A minibinder for an L,D-transpeptidase-like protein from Lacibacter

A tyrosine on one of the target's strands, with a valine beside it, offers a binder an aromatic and aliphatic landing place in an otherwise rather polar site. From there the site runs across loops to a helix bearing lysines and another tyrosine. The target is an L,D-transpeptidase-like protein from Lacibacter, possibly one domain of it, and the binder is a 71-residue miniprotein that meets it with two helices. All structures here are predicted, and all effects on binding are computed from them, not measured.

Target sequence: MKLFIAASFLLTGSLISCSANSNSDSSSSSSTSTTAVKKTTTAPATASKSGIRSMQKFNRPQGMVTGPVRIVIDKSDFELRVYDSKGLLAAYPVVFGLKPLEDKFMQGDRRTPEGIFKVVYNKQHKLWRKMLMLDYPTKESYSKFNSRKINGQVPANASIGNGIGIHGVETGNDYFIDRYYNWTNGCISLKNAHIDDLAVYVKAGTTVIIQK

Starting binder: MKEIKKQYDRQLDQAYEVYLQQIDALNETSDPDDDEGFIKKYEKIKKKYFEDMDHAFKVMLELYRKAIKEQ

The two are predicted to dock like this:
Amino acid sequence: MKLFIAASFLLTGSLISCSANSNSDSSSSSSTSTTAVKKTTTAPATASKSGIRSMQKFNRPQGMVTGPVRIVIDKSDFELRVYDSKGLLAAYPVVFGLKPLEDKFMQGDRRTPEGIFKVVYNKQHKLWRKMLMLDYPTKESYSKFNSRKINGQVPANASIGNGIGIHGVETGNDYFIDRYYNWTNGCISLKNAHIDDLAVYVKAGTTVIIQK
Amino acid sequence: MKEIKKQYDRQLDQAYEVYLQQIDALNETSDPDDDEGFIKKYEKIKKKYFEDMDHAFKVMLELYRKAIKEQ
Repeated sequence: MKLFIAASFLLTGSLISCSANSNSDSSSSSSTSTTAVKKTTTAPATASKSGIRSMQKFNRPQGMVTGPVRIVIDKSDFELRVYDSKGLLAAYPVVFGLKPLEDKFMQGDRRTPEGIFKVVYNKQHKLWRKMLMLDYPTKESYSKFNSRKINGQVPANASIGNGIGIHGVETGNDYFIDRYYNWTNGCISLKNAHIDDLAVYVKAGTTVIIQK
Repeated sequence: MKEIKKQYDRQLDQAYEVYLQQIDALNETSDPDDDEGFIKKYEKIKKKYFEDMDHAFKVMLELYRKAIKEQ
């Protein structure tokens, strides 16, 4: 029998595992990999009460962007905001890793890191529409990580992780954002039309602030 | 002991500066029509960065180990 070796080769362009769940995308079809739900063996879901979450665009004279763009991602609001020198340009609903309200400590913790980052690239992504890759881990990321090792907050053999970006969803999964489904391993996820719109503002070097 | 931490912090700063400089150079020289080539080069830059960070950490641990044994 052939092994899964060939399947992992297709992820070279996404070697950066914003989702170690890219594995679970294929395995979740056969398993209950998002087993956090197992703790609550009782039934009811509230997903039916989720509304449609839409992007917001803010009027500008002549529709112009003025000066450098910066992005602020507010984890508690589940929102990504785009600013220029004159103020707010756009806001997009987003979702995160499974544990969004805590800063990322290590690889595998499914948390979205907090801090100040820069965009490395803005490119198409085969599975998730577009990828806006961030420069995580920064030196500040490493400083926090090592302090946490010293303080016993992470295991001594933990890895800091890599591959944190801003991306869309698989085709047909925009409803993940509507339902506040924090499906990533730490990346920031948008609806596919929203990542297309956001990407117009974003180039290499764009500042991204991720905060609680 | 504090000097060991300062050396480590300087090595982290240096590795991160090299990482950012190499990213800037890649973006300035890359073919905008070759995403696969760009990403492949970026992954090499990132691998070097992780090696430098890991090296700095190993050096720090070794210096702490020596300092403790010499007490």

Each trial makes one substitution in the incumbent, the best design so far. Residues numbered above 100 belong to the target, and all others named here belong to the binder.

1. Y42E replaces a tyrosine on the binder's second helix that rests against target V120 and Y121. The variant ranks far lower, and no reliable binding arrangement emerges. Glutamate probably fails to cover this nonpolar patch as a ring does, and its charge would be costly to shield from water there.

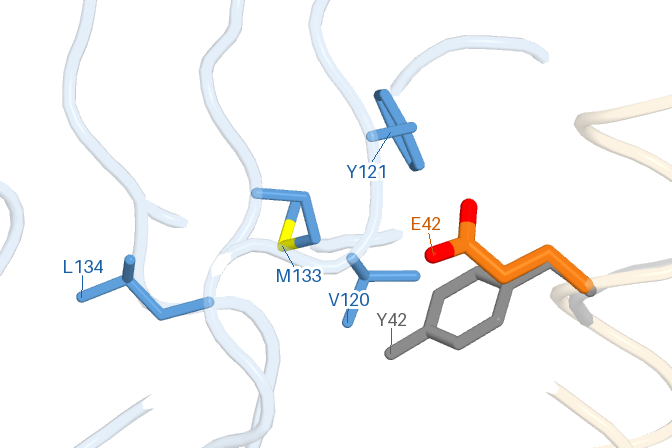
Y42E near target V120, Y121, M133 and L134, with the old side chain in gray, the new one in orange and target residues in blue. Dashes in these pictures mark polar contacts in a single prediction; the discussion ignores those that don't recur across predictions.

2. L20E changes a first-helix leucine that only grazes target D135. This design ranks much worse, with its placement on the target left uncertain. So light a contact hardly explains the loss. The new carboxylate may repel D135, or the leucine may help hold the binder's own helices together.

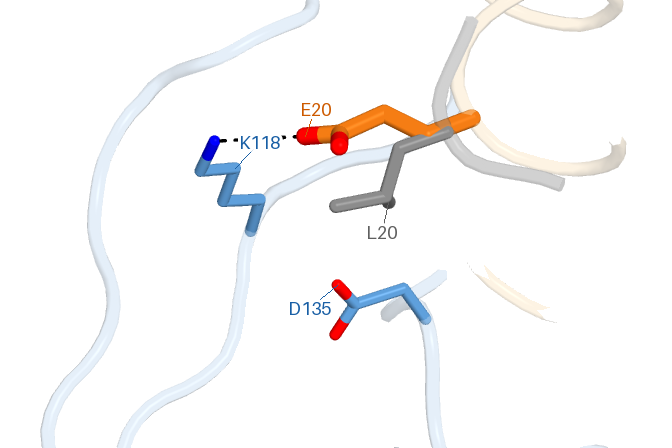
L20E with target K118 and D135.

3. Y16F removes the hydroxyl from a first-helix tyrosine that hydrogen-bonds to target D135 and lies against T138 and K139. The ranking falls a long way, and the complex can no longer be modelled with confidence. Since the ring is retained, the hydroxyl seems to matter in this incumbent, whether through that bond or by suiting the polar surroundings.

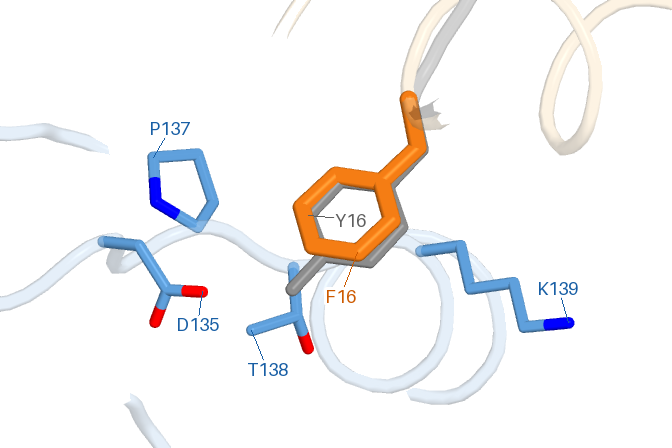
Y16F beside target D135, P137, T138 and K139.

4. Y42R puts arginine in place of the tyrosine covering target V120 and Y121. It ranks far below the incumbent and yields no dependable docking. Arginine is long and has a flat tip, but it is also flexible and charged. With either sign of charge faring badly, the likelier problem is loss of the aromatic surface.

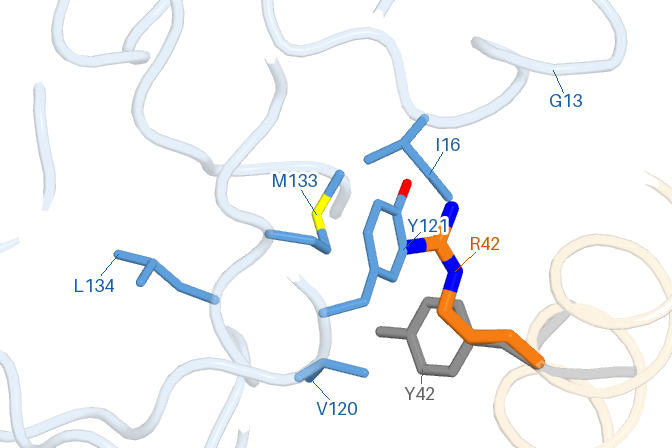
Y42R with target V120, Y121, M133 and L134.

5. K46R exchanges a second-helix lysine that just brushes target N162. The variant ranks higher and becomes the incumbent. The arginine makes light contact with Y136, N162 and G163. Its broader guanidinium group may fit these loops better while keeping the positive charge, although such faint contacts leave the reason unsettled.

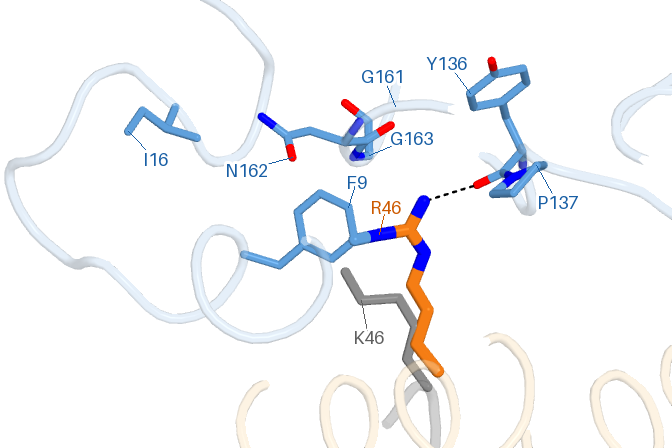
K46R near target Y136, P137, G161, N162 and G163.

6. I39V shortens by one carbon a second-helix isoleucine that leans on target Y121. The result ranks far worse, without a convincing position on the target. Valine keeps the branching and the hydrophobic character, so the missing reach may be what counts. That is a large penalty for a small change, and the contacts alone do not account for its size.

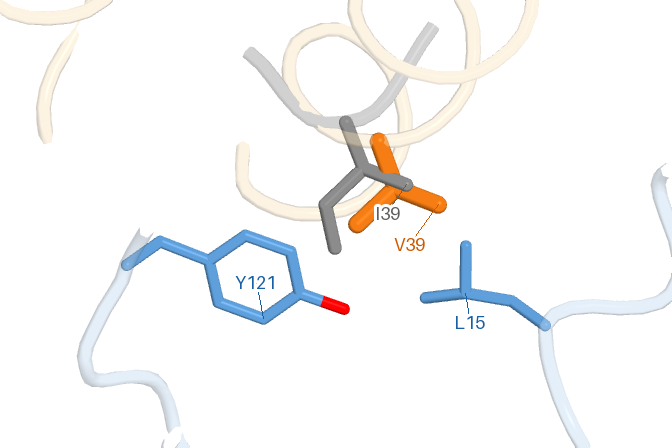
I39V next to target Y121.

7. F57R replaces a second-helix phenylalanine that sits against N146, K149 and I150 on the target's helix. This one ranks much lower, and the prediction settles on no trustworthy complex. A ring can cover the isoleucine and the aliphatic stem of the lysine, whereas arginine presumably packs less well and brings positive charge close to K149.

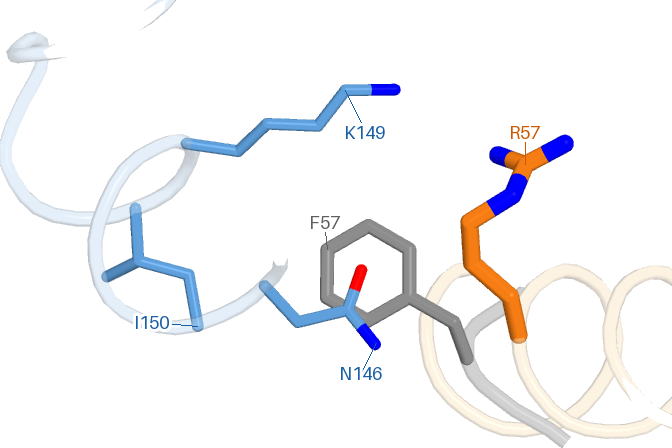
F57R facing target N146, K149 and I150.

8. I39S puts a small polar residue where isoleucine meets target Y121. The design ranks far worse, and its binding geometry is unresolved. Serine offers even less nonpolar surface than valine, so both results suggest that this position needs enough hydrocarbon to reach the target's ring.

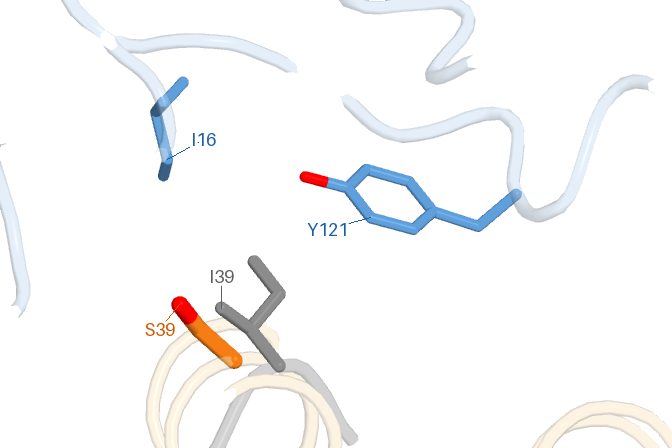
I39S alongside target Y121.

9. L12I swaps a first-helix leucine lying against target S143 for its isomer. It ranks better, and I12 is carried forward with R46. The isoleucine only skims K139 and S143, while neighbouring binder D13 loses its packing against K139. The contacts do not explain the gain, though moving the branch closer to the backbone might let the helix settle differently.

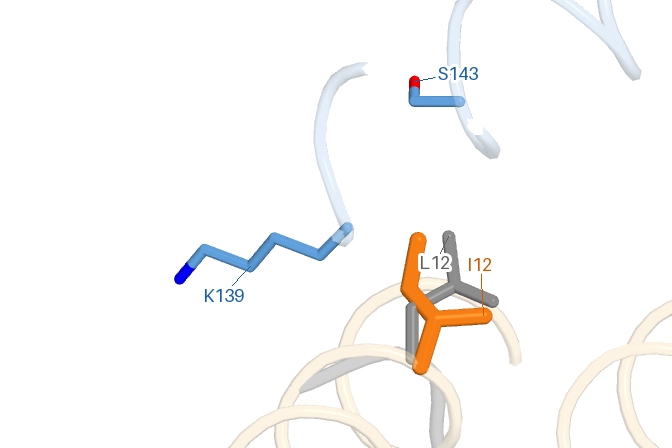
L12I with target K139 and S143.

10. D9E lengthens a first-helix aspartate that has no persistent contact with the target. The ranking is essentially unchanged, so the incumbent keeps D9. Glutamate finds no lasting partner either, though binder F50 now rests against N162. An exchange that preserves charge outside the contact surface would be expected to matter little.

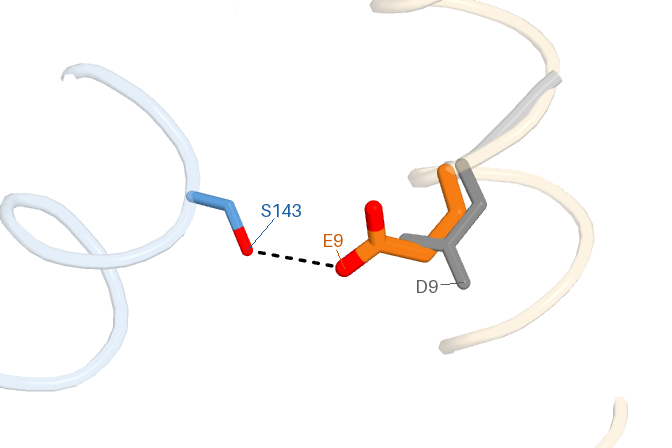
D9E in the vicinity of target S143.

11. D35E extends a second-helix aspartate that both packs against target K123 and forms a salt bridge with it. The variant ranks lower. Glutamate still touches the lysine but loses the salt bridge, and a new contact between binder Y42 and M133 does not make up the difference. The extra methylene probably puts the carboxylate out of position, so the same charge is not enough.

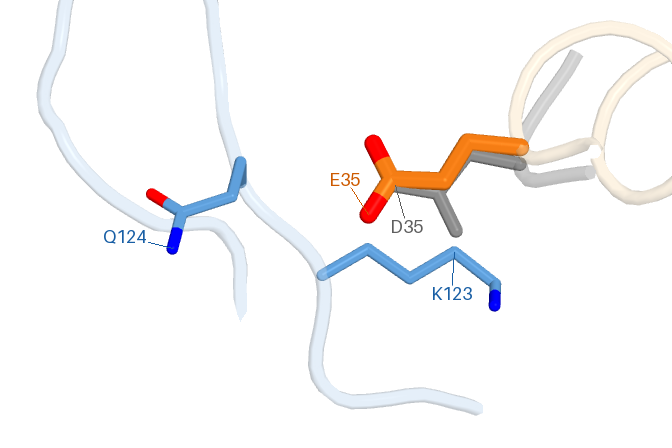
D35E beside target K123 and Q124.

12. N27F replaces a first-helix asparagine that hydrogen-bonds to the backbone of target V120 and touches A204. It ranks far lower, with no credible bound arrangement. The phenyl ring cannot supply that hydrogen bond, and its bulk may crowd the edge of the strand.

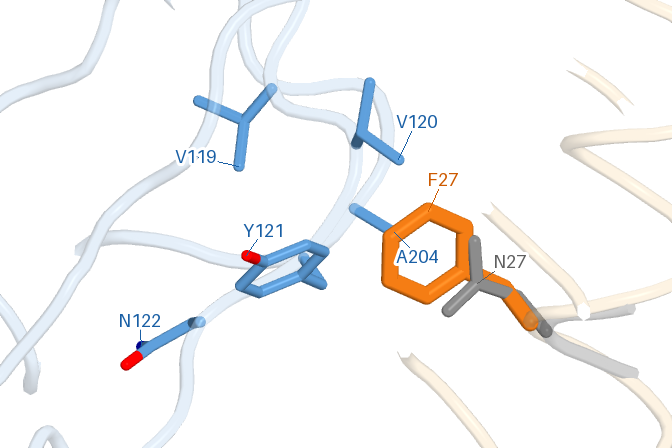
N27F near target V119, V120, Y121, N122 and A204.

13. N27H tries histidine at the same asparagine, the partner of the V120 backbone and A204. This design ranks worse than the incumbent. Histidine preserves both interactions, but elsewhere binder Y19 loses its packing on D135 and Y42 gains contact with M133. The retained hydrogen bond may be why histidine costs less than phenylalanine, while its larger ring perhaps nudges the helix from its preferred seat.

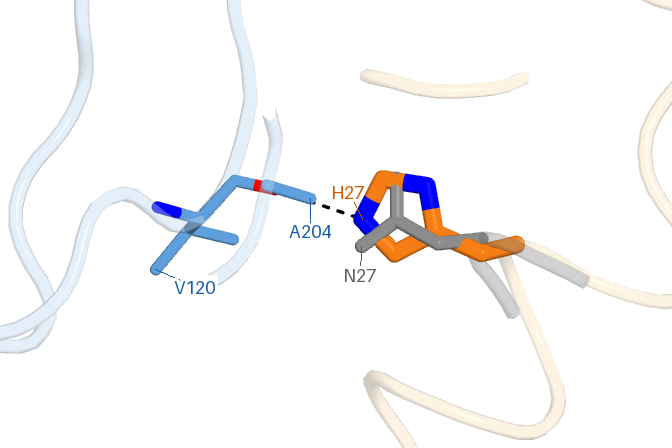
N27H with target V120 and A204.

14. Y42Q places a neutral amide where the tyrosine lies on target V120 and Y121. It ranks much worse and cannot be placed on the target with any assurance. Charge alone therefore seems unable to explain the earlier results here. Glutamate, arginine and glutamine all lack the aromatic ring, which is probably what this patch favors.

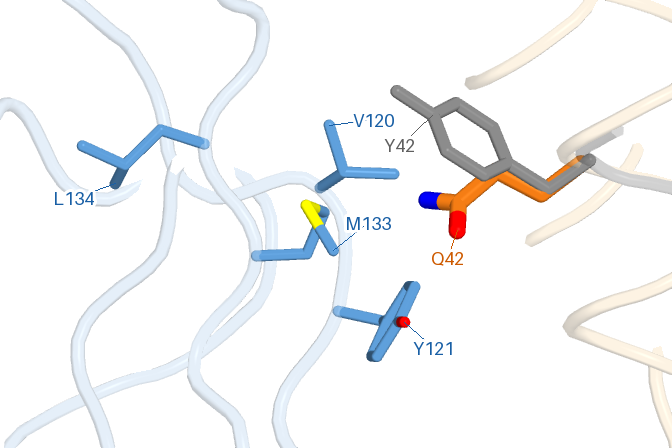
Y42Q near target V120, Y121, M133 and L134.

15. F50Q changes a second-helix phenylalanine that packs against target P137 and Y142. The variant ranks far higher and takes over as the incumbent. Glutamine keeps the P137 contact and hydrogen-bonds to Y142 and the backbone of G161, so the gain likely comes from satisfying polar groups that phenylalanine could not. The binder also shifts on the target, with I12 now packing against K139 and Y16 giving up its hydrogen bond to D135. That bond is evidently dispensable in the new arrangement, whatever its role before.

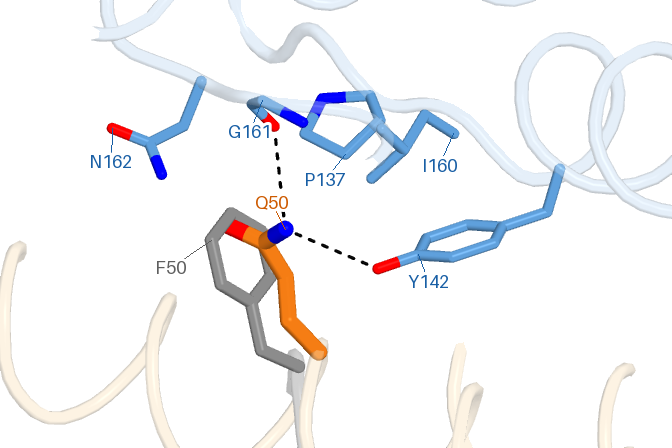
F50Q among target P137, Y142, I160, G161 and N162.

The best design carries L12I/K46R/F50Q. It ranks far above the starting binder, and its interface is predicted with confidence.

Final binder: MKEIKKQYDRQIDQAYEVYLQQIDALNETSDPDDDEGFIKKYEKIRKKYQEDMDHAFKVMLELYRKAIKEQ

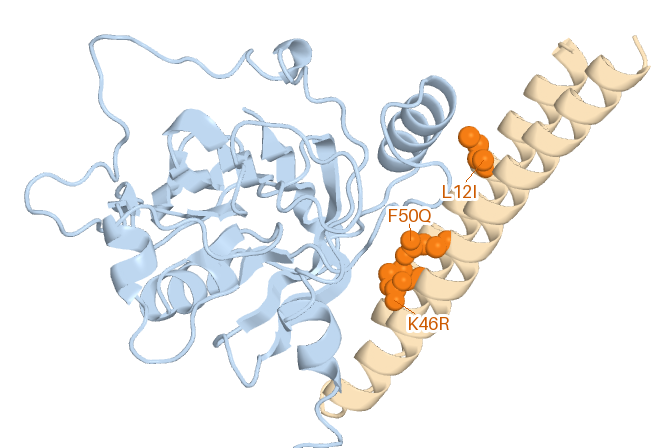
The final complex, with the target in pale blue, the binder in pale orange and the side chains that differ from the start as orange spheres.

On the target's strands, the predictions favor nonpolar cover for V120 and Y121, with an aromatic residue at binder position 42 and a full-length isoleucine at 39. Binder I23 and F38 add to that cover, though neither is tested. The polar contacts around this patch appear sensitive to size: asparagine is preferred at 27 for the V120 backbone, and aspartate at 35 for K123.

Across the loops, the predictions favor side chains that can both pack and hydrogen-bond. Glutamine at 50, touching P137 and bridging Y142 and G161, gives the largest gain, and arginine is preferred to lysine at 46, beside N162. Binder Y19 and Y49, also untested, bond to the backbone of D135 and P137 respectively.

Along the target's helix, the modelled interface has tyrosine at 16 and isoleucine at 12 against K139, D13 forming a salt bridge to that lysine, and Y8 bonding to N146. Phenylalanine at 57 covers N146, K149 and I150, while position 9 accepts either acidic residue.

The predictions disfavor charged or amide replacements at 42, shorter side chains at 39, rings at 27, glutamate at 20 or 35, arginine at 57 and, at least before the binder shifts, loss of the hydroxyl at 16. They point to a binder that keeps its nonpolar packing at both ends of the site and offers well-placed polar groups to the loops between them.